Q: What is the target, and where does the binder sit?

A: It is a WXG100 family type VII secretion target from Verrucomicrobiota, possibly one domain of the protein. The binder, a nanobody, is modelled against a mostly helical site that mixes charged and hydrophobic side chains.

Q: The target sequence is: MSLHARNQLMALTKDLLRTWERTRSVWKDGKADAFERDYIKELESSVNRAVHGMEKLDVILKKVRKDCG

The starting nanobody is: QVQLVESGGGLVQPGGSLRLSCVASGFTDSDYGLNWFRQAPGKEREFVAGVYGLFGVTYYADSVKGRFTVSRDDAKNTVYLQMNSLKPEDTGVYYCKRRYLGTSDDLWGQGTQVTVSS

Backbone model:
Amino acid sequence: MSLHARNQLMALTKDLLRTWERTRSVWKDGKADAFERDYIKELESSVNRAVHGMEKLDVILKKVRKDCG
Amino acid sequence: QVQLVESGGGLVQPGGSLRLSCVASGFTDSDYGLNWFRQAPGKEREFVAGVYGLFGVTYYADSVKGRFTVSRDDAKNTVYLQMNSLKPEDTGVYYCKRRYLGTSDDLWGQGTQVTVSS
């Protein structure tokens, strides 16, 4: 259930970061530095928080299912 | 003081294996990354493999894909480069370089020599 969505989000984020690394190999100016700092780093942090939230929710839902089921 | 120290280089026969280490000391951040580069005599330094970020994303040059594996041990602040099926063209000085998202810097290690020769 929620693990599928979490896994998809992680996979997409890793693919985006690999693509960004390829871009950074040829785009090395201060605008690229700013974009990485302001958008890429923030995206990574936001996804990390979302992944942890999904993990916590999944634990709660599994416990409710066991207790109620 | 932040430093990167490479080790594990040496002389090896074609088809052999080596494991390089890059120890990061003086780092206070928990999400560091390290890229491996190599430089053969008379050639420019070239990217080999790297790992970075909160998710430990790995990235490889086509010339080493399937033969080399990069890994990170956060507890030891160490990144490893496992090199298998070594070829004479893998000969060179291997350097690690720090990689952070959102930061640009030129922190390099001093290098470790890898020689693949019969």

How should I read the comparisons?

A: Structures and outcomes alike are computed, with no experiment to confirm them. Each variant is built on the best design so far, called the reference, and compared with it. Numbering is sequential along each chain, not an antibody scheme.

Q: The binder's Arg99 forms salt bridges with target Glu21 and Glu36. What does R99K do?

A: Predicted affinity falls sharply, and no reliable pose emerges. Lysine keeps the charge, so arginine's reach and broad guanidinium group probably matter for spanning both glutamates.

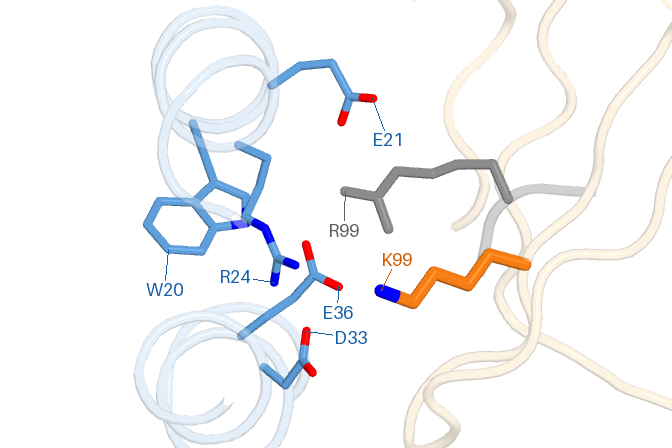
R99K near target Glu21, Arg24 and Glu36, with the old side chain gray, the new one orange and target residues blue. Throughout, dashed lines are the polar contacts of just the one model drawn; the discussion ignores those that don't recur across predictions.

Q: What about D29S/T58I? Binder Asp29 has no lasting contact, while the Thr58 backbone hydrogen-bonds to target Arg18.

A: The modelled interaction gets much weaker, and the placement becomes uncertain. Isoleucine might disturb that backbone bond, but either mutation could be responsible.

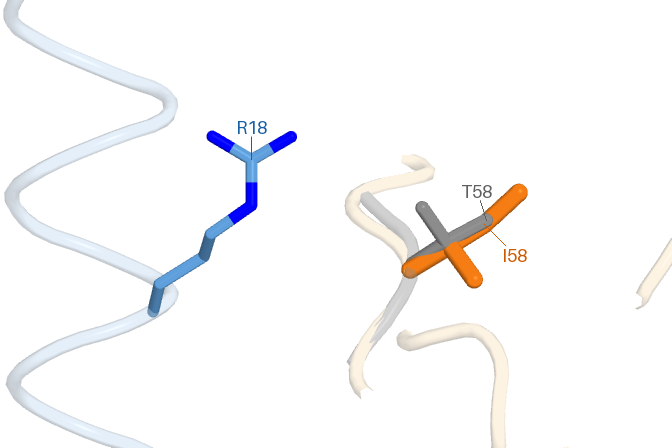
T58I beside target Arg18.

Q: In L34G/Y52W, binder Leu34 has no regular partner on the target, and Tyr52 rests against target Glu21. What happens?

A: The pair is computed to be unfavorable. Trp52 meets target Leu17, Trp20 and Glu36, while binder Arg99 and Ser104 gain contacts with target Arg24, and Ser104 with target Lys28. These gains don't explain the decline; glycine may loosen the nanobody's own packing.

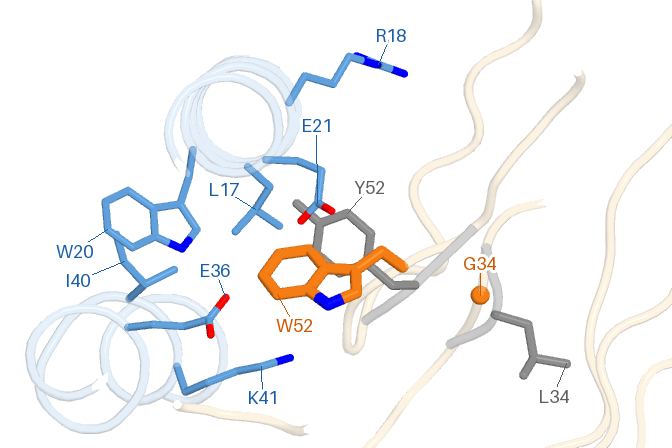
L34G/Y52W with target Leu17, Trp20, Glu21 and Glu36.

Q: Y52Q/Y100N replaces that same tyrosine and binder Tyr100, which grazes target Glu36. How does it fare?

A: Predicted affinity falls, with no dependable pose to interpret. Losing either aromatic ring could be the cause.

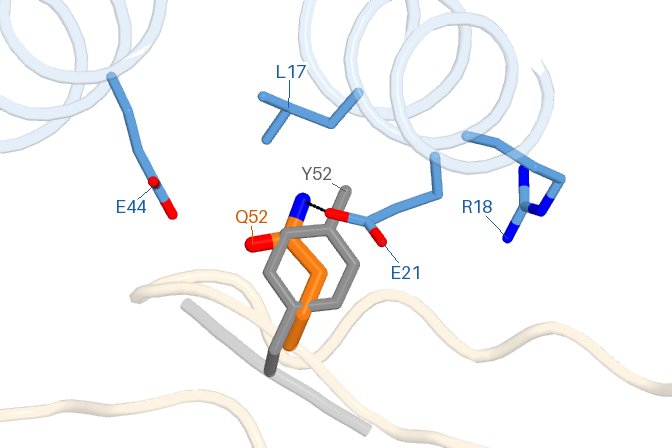
Y52Q near target Leu17, Arg18, Glu21 and Glu44.

Q: Binder Val57 lies against target Lys14, Leu17 and Arg18. What comes of V57K?

A: It is computed to be strongly unfavorable, and the nanobody finds no clear position. A positive charge probably suits neither the leucine nor its basic neighbors.

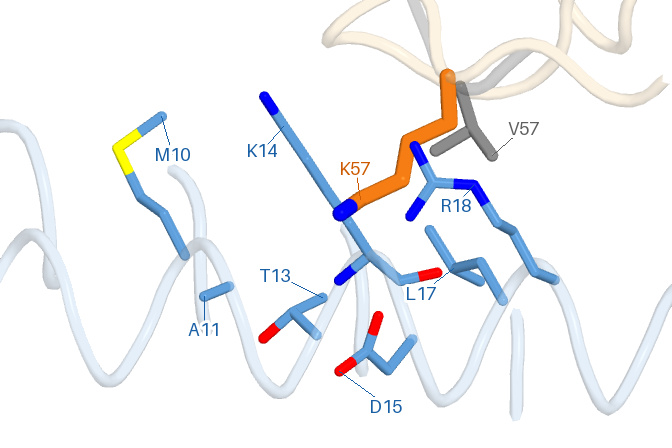
V57K among target Lys14, Leu17 and Arg18.

Q: And L101F, where the binder's leucine touches target Glu36, Ile40 and Lys41?

A: The modelled interaction gets weaker. Phenylalanine keeps target Glu36 and Lys41 but loses Ile40, suggesting that a flat ring fits this spot less well than a branched chain.

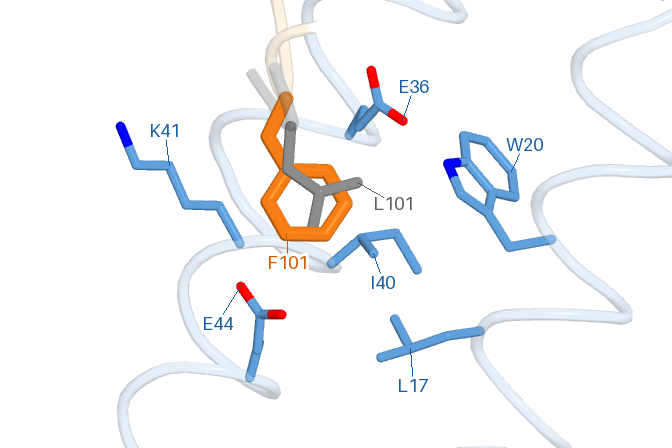
L101F with target Glu36, Ile40 and Lys41.

Q: L34T changes binder Leu34, which makes no consistent target contact. Does it matter?

A: Predicted affinity rises, and this variant becomes the reference. Thr34 makes no consistent contact either, while binder Phe55 and Tyr59 lose their packing with target Lys14 and Glu21, respectively. The contacts don't explain the gain, which may come from how the loops are supported.

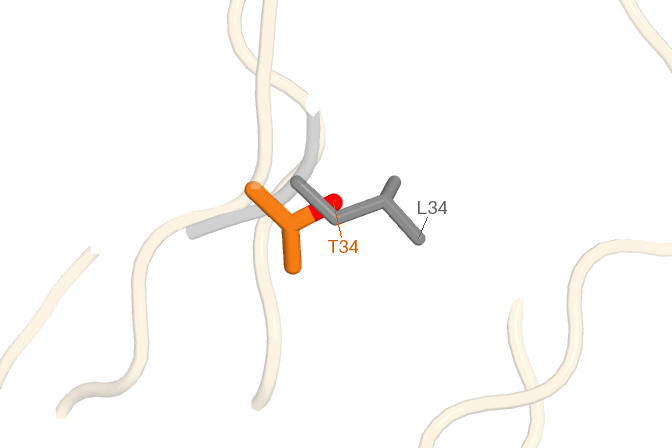
L34T, with no target residue near enough to draw.

Q: With Thr34 in place, binder Tyr52 still leans on target Glu21. What does Y52W do by itself?

A: The modelled interaction gets far weaker, leaving no trustworthy pose. The larger ring may be hard to accommodate in these surroundings.

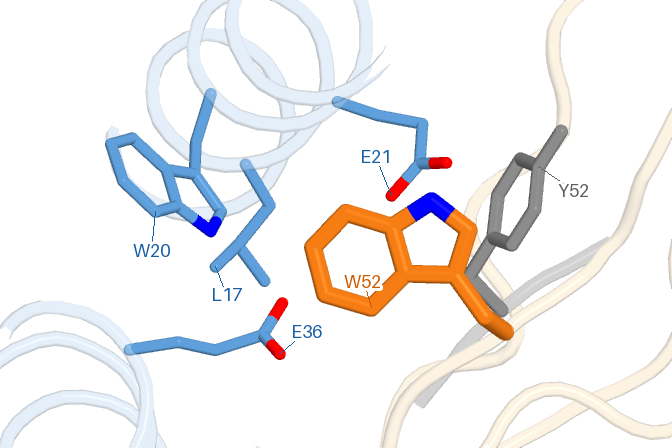
Y52W near target Leu17, Trp20, Glu21 and Glu36.

Q: Y52N/L54K changes that tyrosine and binder Leu54, which contacts target Glu44 and Asn48 and hydrogen-bonds to that glutamate through its backbone. What is the result?

A: Predicted affinity falls steeply, and the complex is poorly defined. Lysine might seem suited to the glutamate, but lost packing at either position could outweigh any attraction.

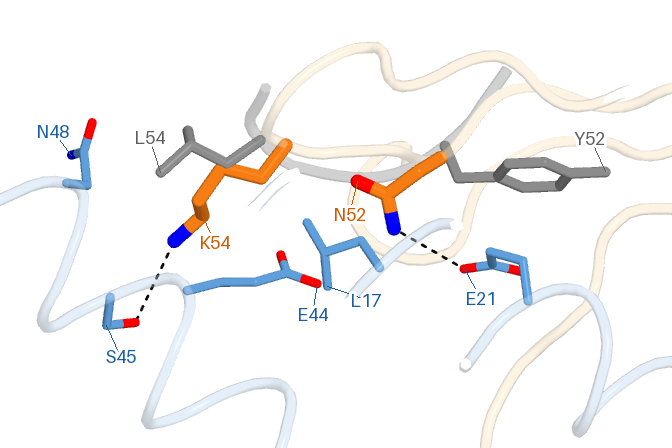
Y52N/L54K with target Glu21, Glu44 and Asn48.

Q: Binder Arg99 bridges target Glu21 and Glu36 but also sits near the like charge of target Arg24. How does R99Y turn out?

A: It is computed to be very unfavorable, with no settled pose. Any relief from repulsion is probably small beside the cost of losing the salt bridges.

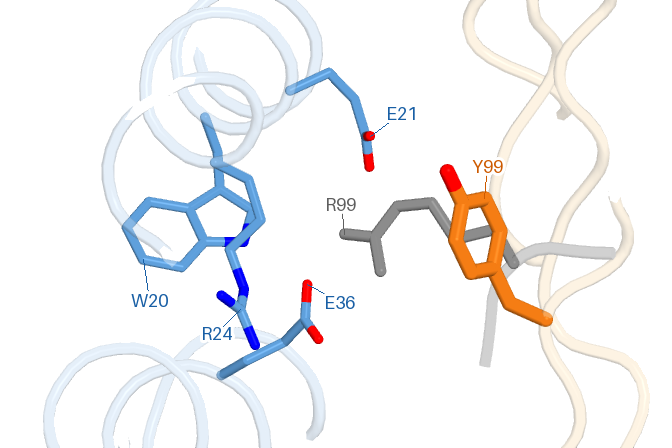
R99Y beside target Glu21, Arg24 and Glu36.

Q: What about Y32N/Y52H? Binder Tyr32 touches and hydrogen-bonds to target Glu44, and Tyr52 sits against target Glu21.

A: The modelled interaction gets much weaker, and the arrangement is uncertain. The smaller side chains may fall short of those glutamates, though their effects can't be separated.

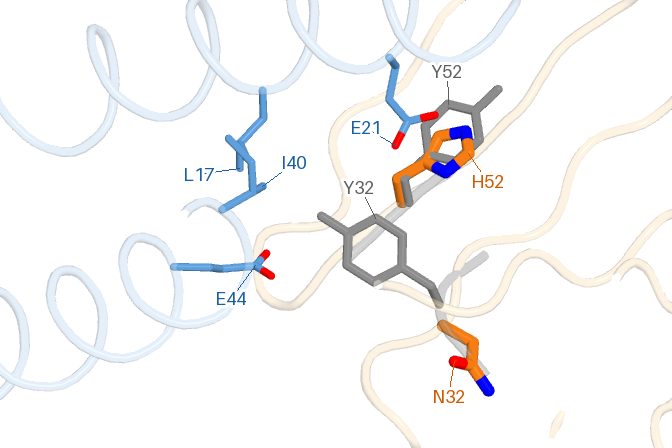
Y32N/Y52H near target Glu21, Ile40 and Glu44.

Q: L54N/S104R alters binder Leu54, beside target Glu44 and Asn48, and binder Ser104, which brushes target Arg24, Lys28 and Asp33. What follows?

A: Predicted affinity falls a long way, without a reliable pose. Asparagine may give up useful packing, or arginine may crowd and repel the target's basic residues.

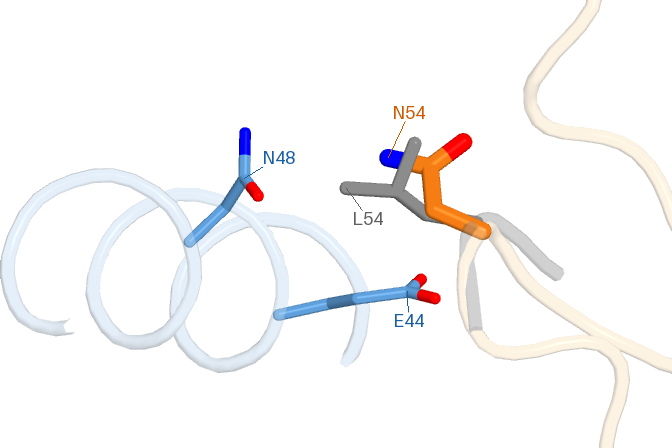
L54N beside target Glu44 and Asn48.

Q: And Y52D/T103N? Binder Tyr52 contacts target Glu21, while binder Thr103 only skims target Arg24, Asp33 and Glu36.

A: This combination is computed to be highly unfavorable, and its placement is unresolved. Aspartate beside a glutamate suggests repulsion, although T103N may contribute.

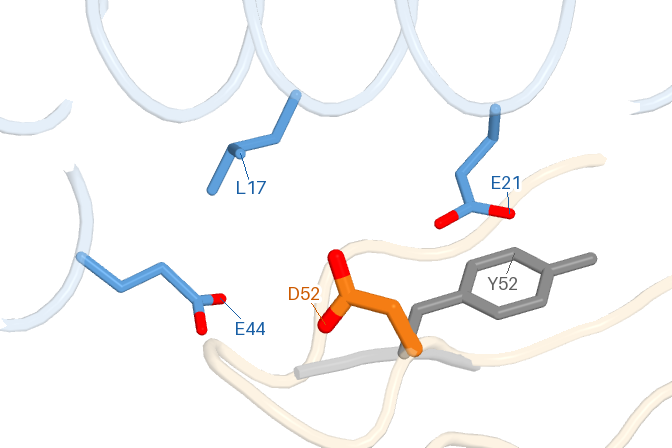
Y52D with target Leu17, Glu21 and Glu44.

Q: Y52H/R99H swaps the binder's tyrosine on target Glu21 and its arginine between target Glu21 and Glu36. How do histidines do?

A: The modelled interaction gets far weaker, and no convincing pose appears. Histidine is shorter and mostly neutral, so it probably can't replace the salt bridges, and the tyrosine's loss may add to that.

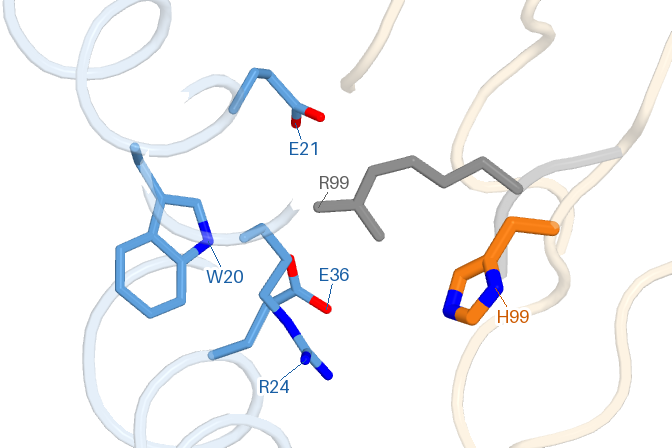
R99H near target Glu21, Arg24 and Glu36.

Q: In G33S/Y52W, binder Gly33 has no stable target contact, and Tyr52 lies on target Glu21. What happens here?

A: Predicted affinity rises, and both mutations join L34T in the reference. The pose shifts, with Ser33 and Trp52 each touching and hydrogen-bonding to target Glu21. The tryptophan also spreads across target Leu17, Trp20, Glu36, Ile40, Lys41 and Glu44.

Binder Asp31 gains a salt bridge to target Lys41, though it nears the like charge of target Glu44, and framework Phe47 meets target Arg18. Binder Leu54 lets go of target Asn48, as binder Phe55 does of target Met10 and Thr13. Since Y52W alone fares badly on the same background, serine seems to help the large ring settle, perhaps by anchoring the shared glutamate. Serine's effect without tryptophan is unknown.

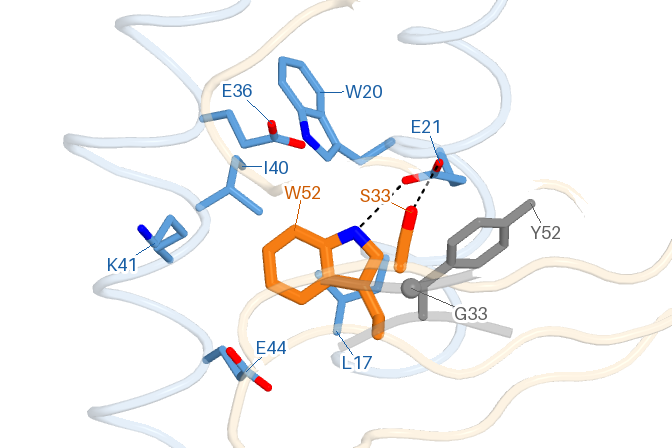
G33S/Y52W among target Leu17, Trp20, Glu21, Glu36 and Ile40.

Q: What does D29S/T58I do on this reference? Binder Asp29 still lacks a lasting contact, and Thr58 now just grazes target Lys14.

A: The modelled interaction gets stronger, making this the reference. Ser29 has no regular partner, Ile58 only grazes the same lysine, and binder Ser104 loses a backbone hydrogen bond to target Asp33, so the contacts offer no explanation. The pair may be tolerated here because position 58 no longer bonds to target Arg18.

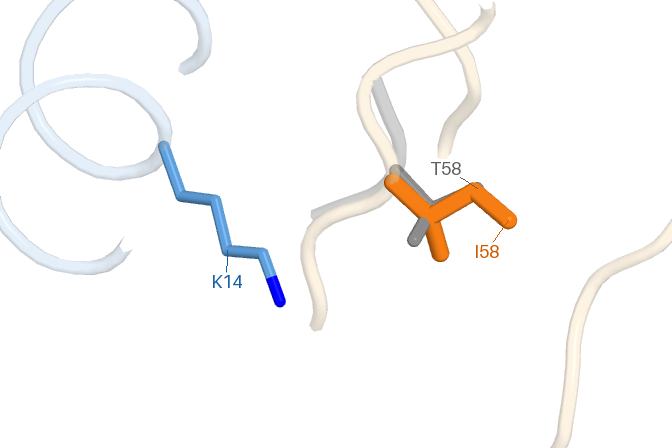
T58I beside target Lys14.

Q: And V57K/D106L? Binder Val57 rests on target Lys14 and Leu17, and binder Asp106 forms a salt bridge with target Lys28.

A: Predicted affinity falls heavily, and the pose is unreliable. Lysine again lands near a positive charge and leucine can't form the salt bridge, so both may hurt.

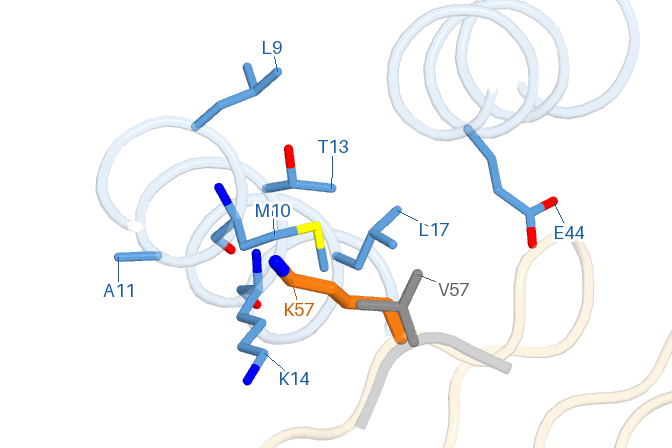
V57K near target Thr13, Lys14 and Leu17.

Q: Which design is best overall?

A: The one carrying D29S/G33S/L34T/Y52W/T58I. Its modelled interaction is far stronger than the starting design's, and its interface is confidently predicted.

Its sequence is: QVQLVESGGGLVQPGGSLRLSCVASGFTSSDYSTNWFRQAPGKEREFVAGVWGLFGVIYYADSVKGRFTVSRDDAKNTVYLQMNSLKPEDTGVYYCKRRYLGTSDDLWGQGTQVTVSS

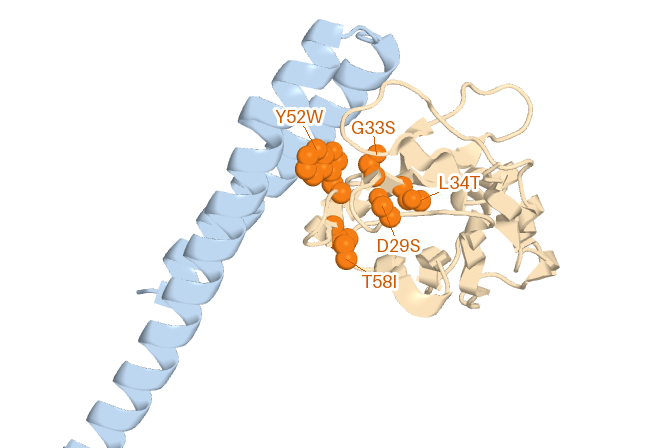
The final complex, with the target pale blue, the binder pale orange and the side chains of D29S/G33S/L34T/Y52W/T58I as orange spheres.

Q: So what does this target want from a binder?

A: The predictions favor arginine at binder position 99, between target Glu21 and Glu36, and tryptophan at 52, over target Leu17, Trp20 and Ile40, provided serine occupies 33. Around these, they favor keeping the binder's aliphatic Val57 and Leu101, along with Leu54 and Phe55, whose backbones bond to target Glu44. Binder Asp31 and Asp106 pair with target Lys41 and Lys28, while the small binder residues 102 to 104 supply hydrogen bonds, though none of these is tested alone. Binder Thr34 and the Ser29/Ile58 pair appear to help indirectly.

The predictions disfavor replacing binder Arg99, even with lysine, or placing lysine at 57 or phenylalanine at 101. Smaller polar residues at 52 also fare poorly, though always alongside another mutation. Context matters too, since Y52W and D29S/T58I are each computed to be unfavorable in one setting yet belong to the best design.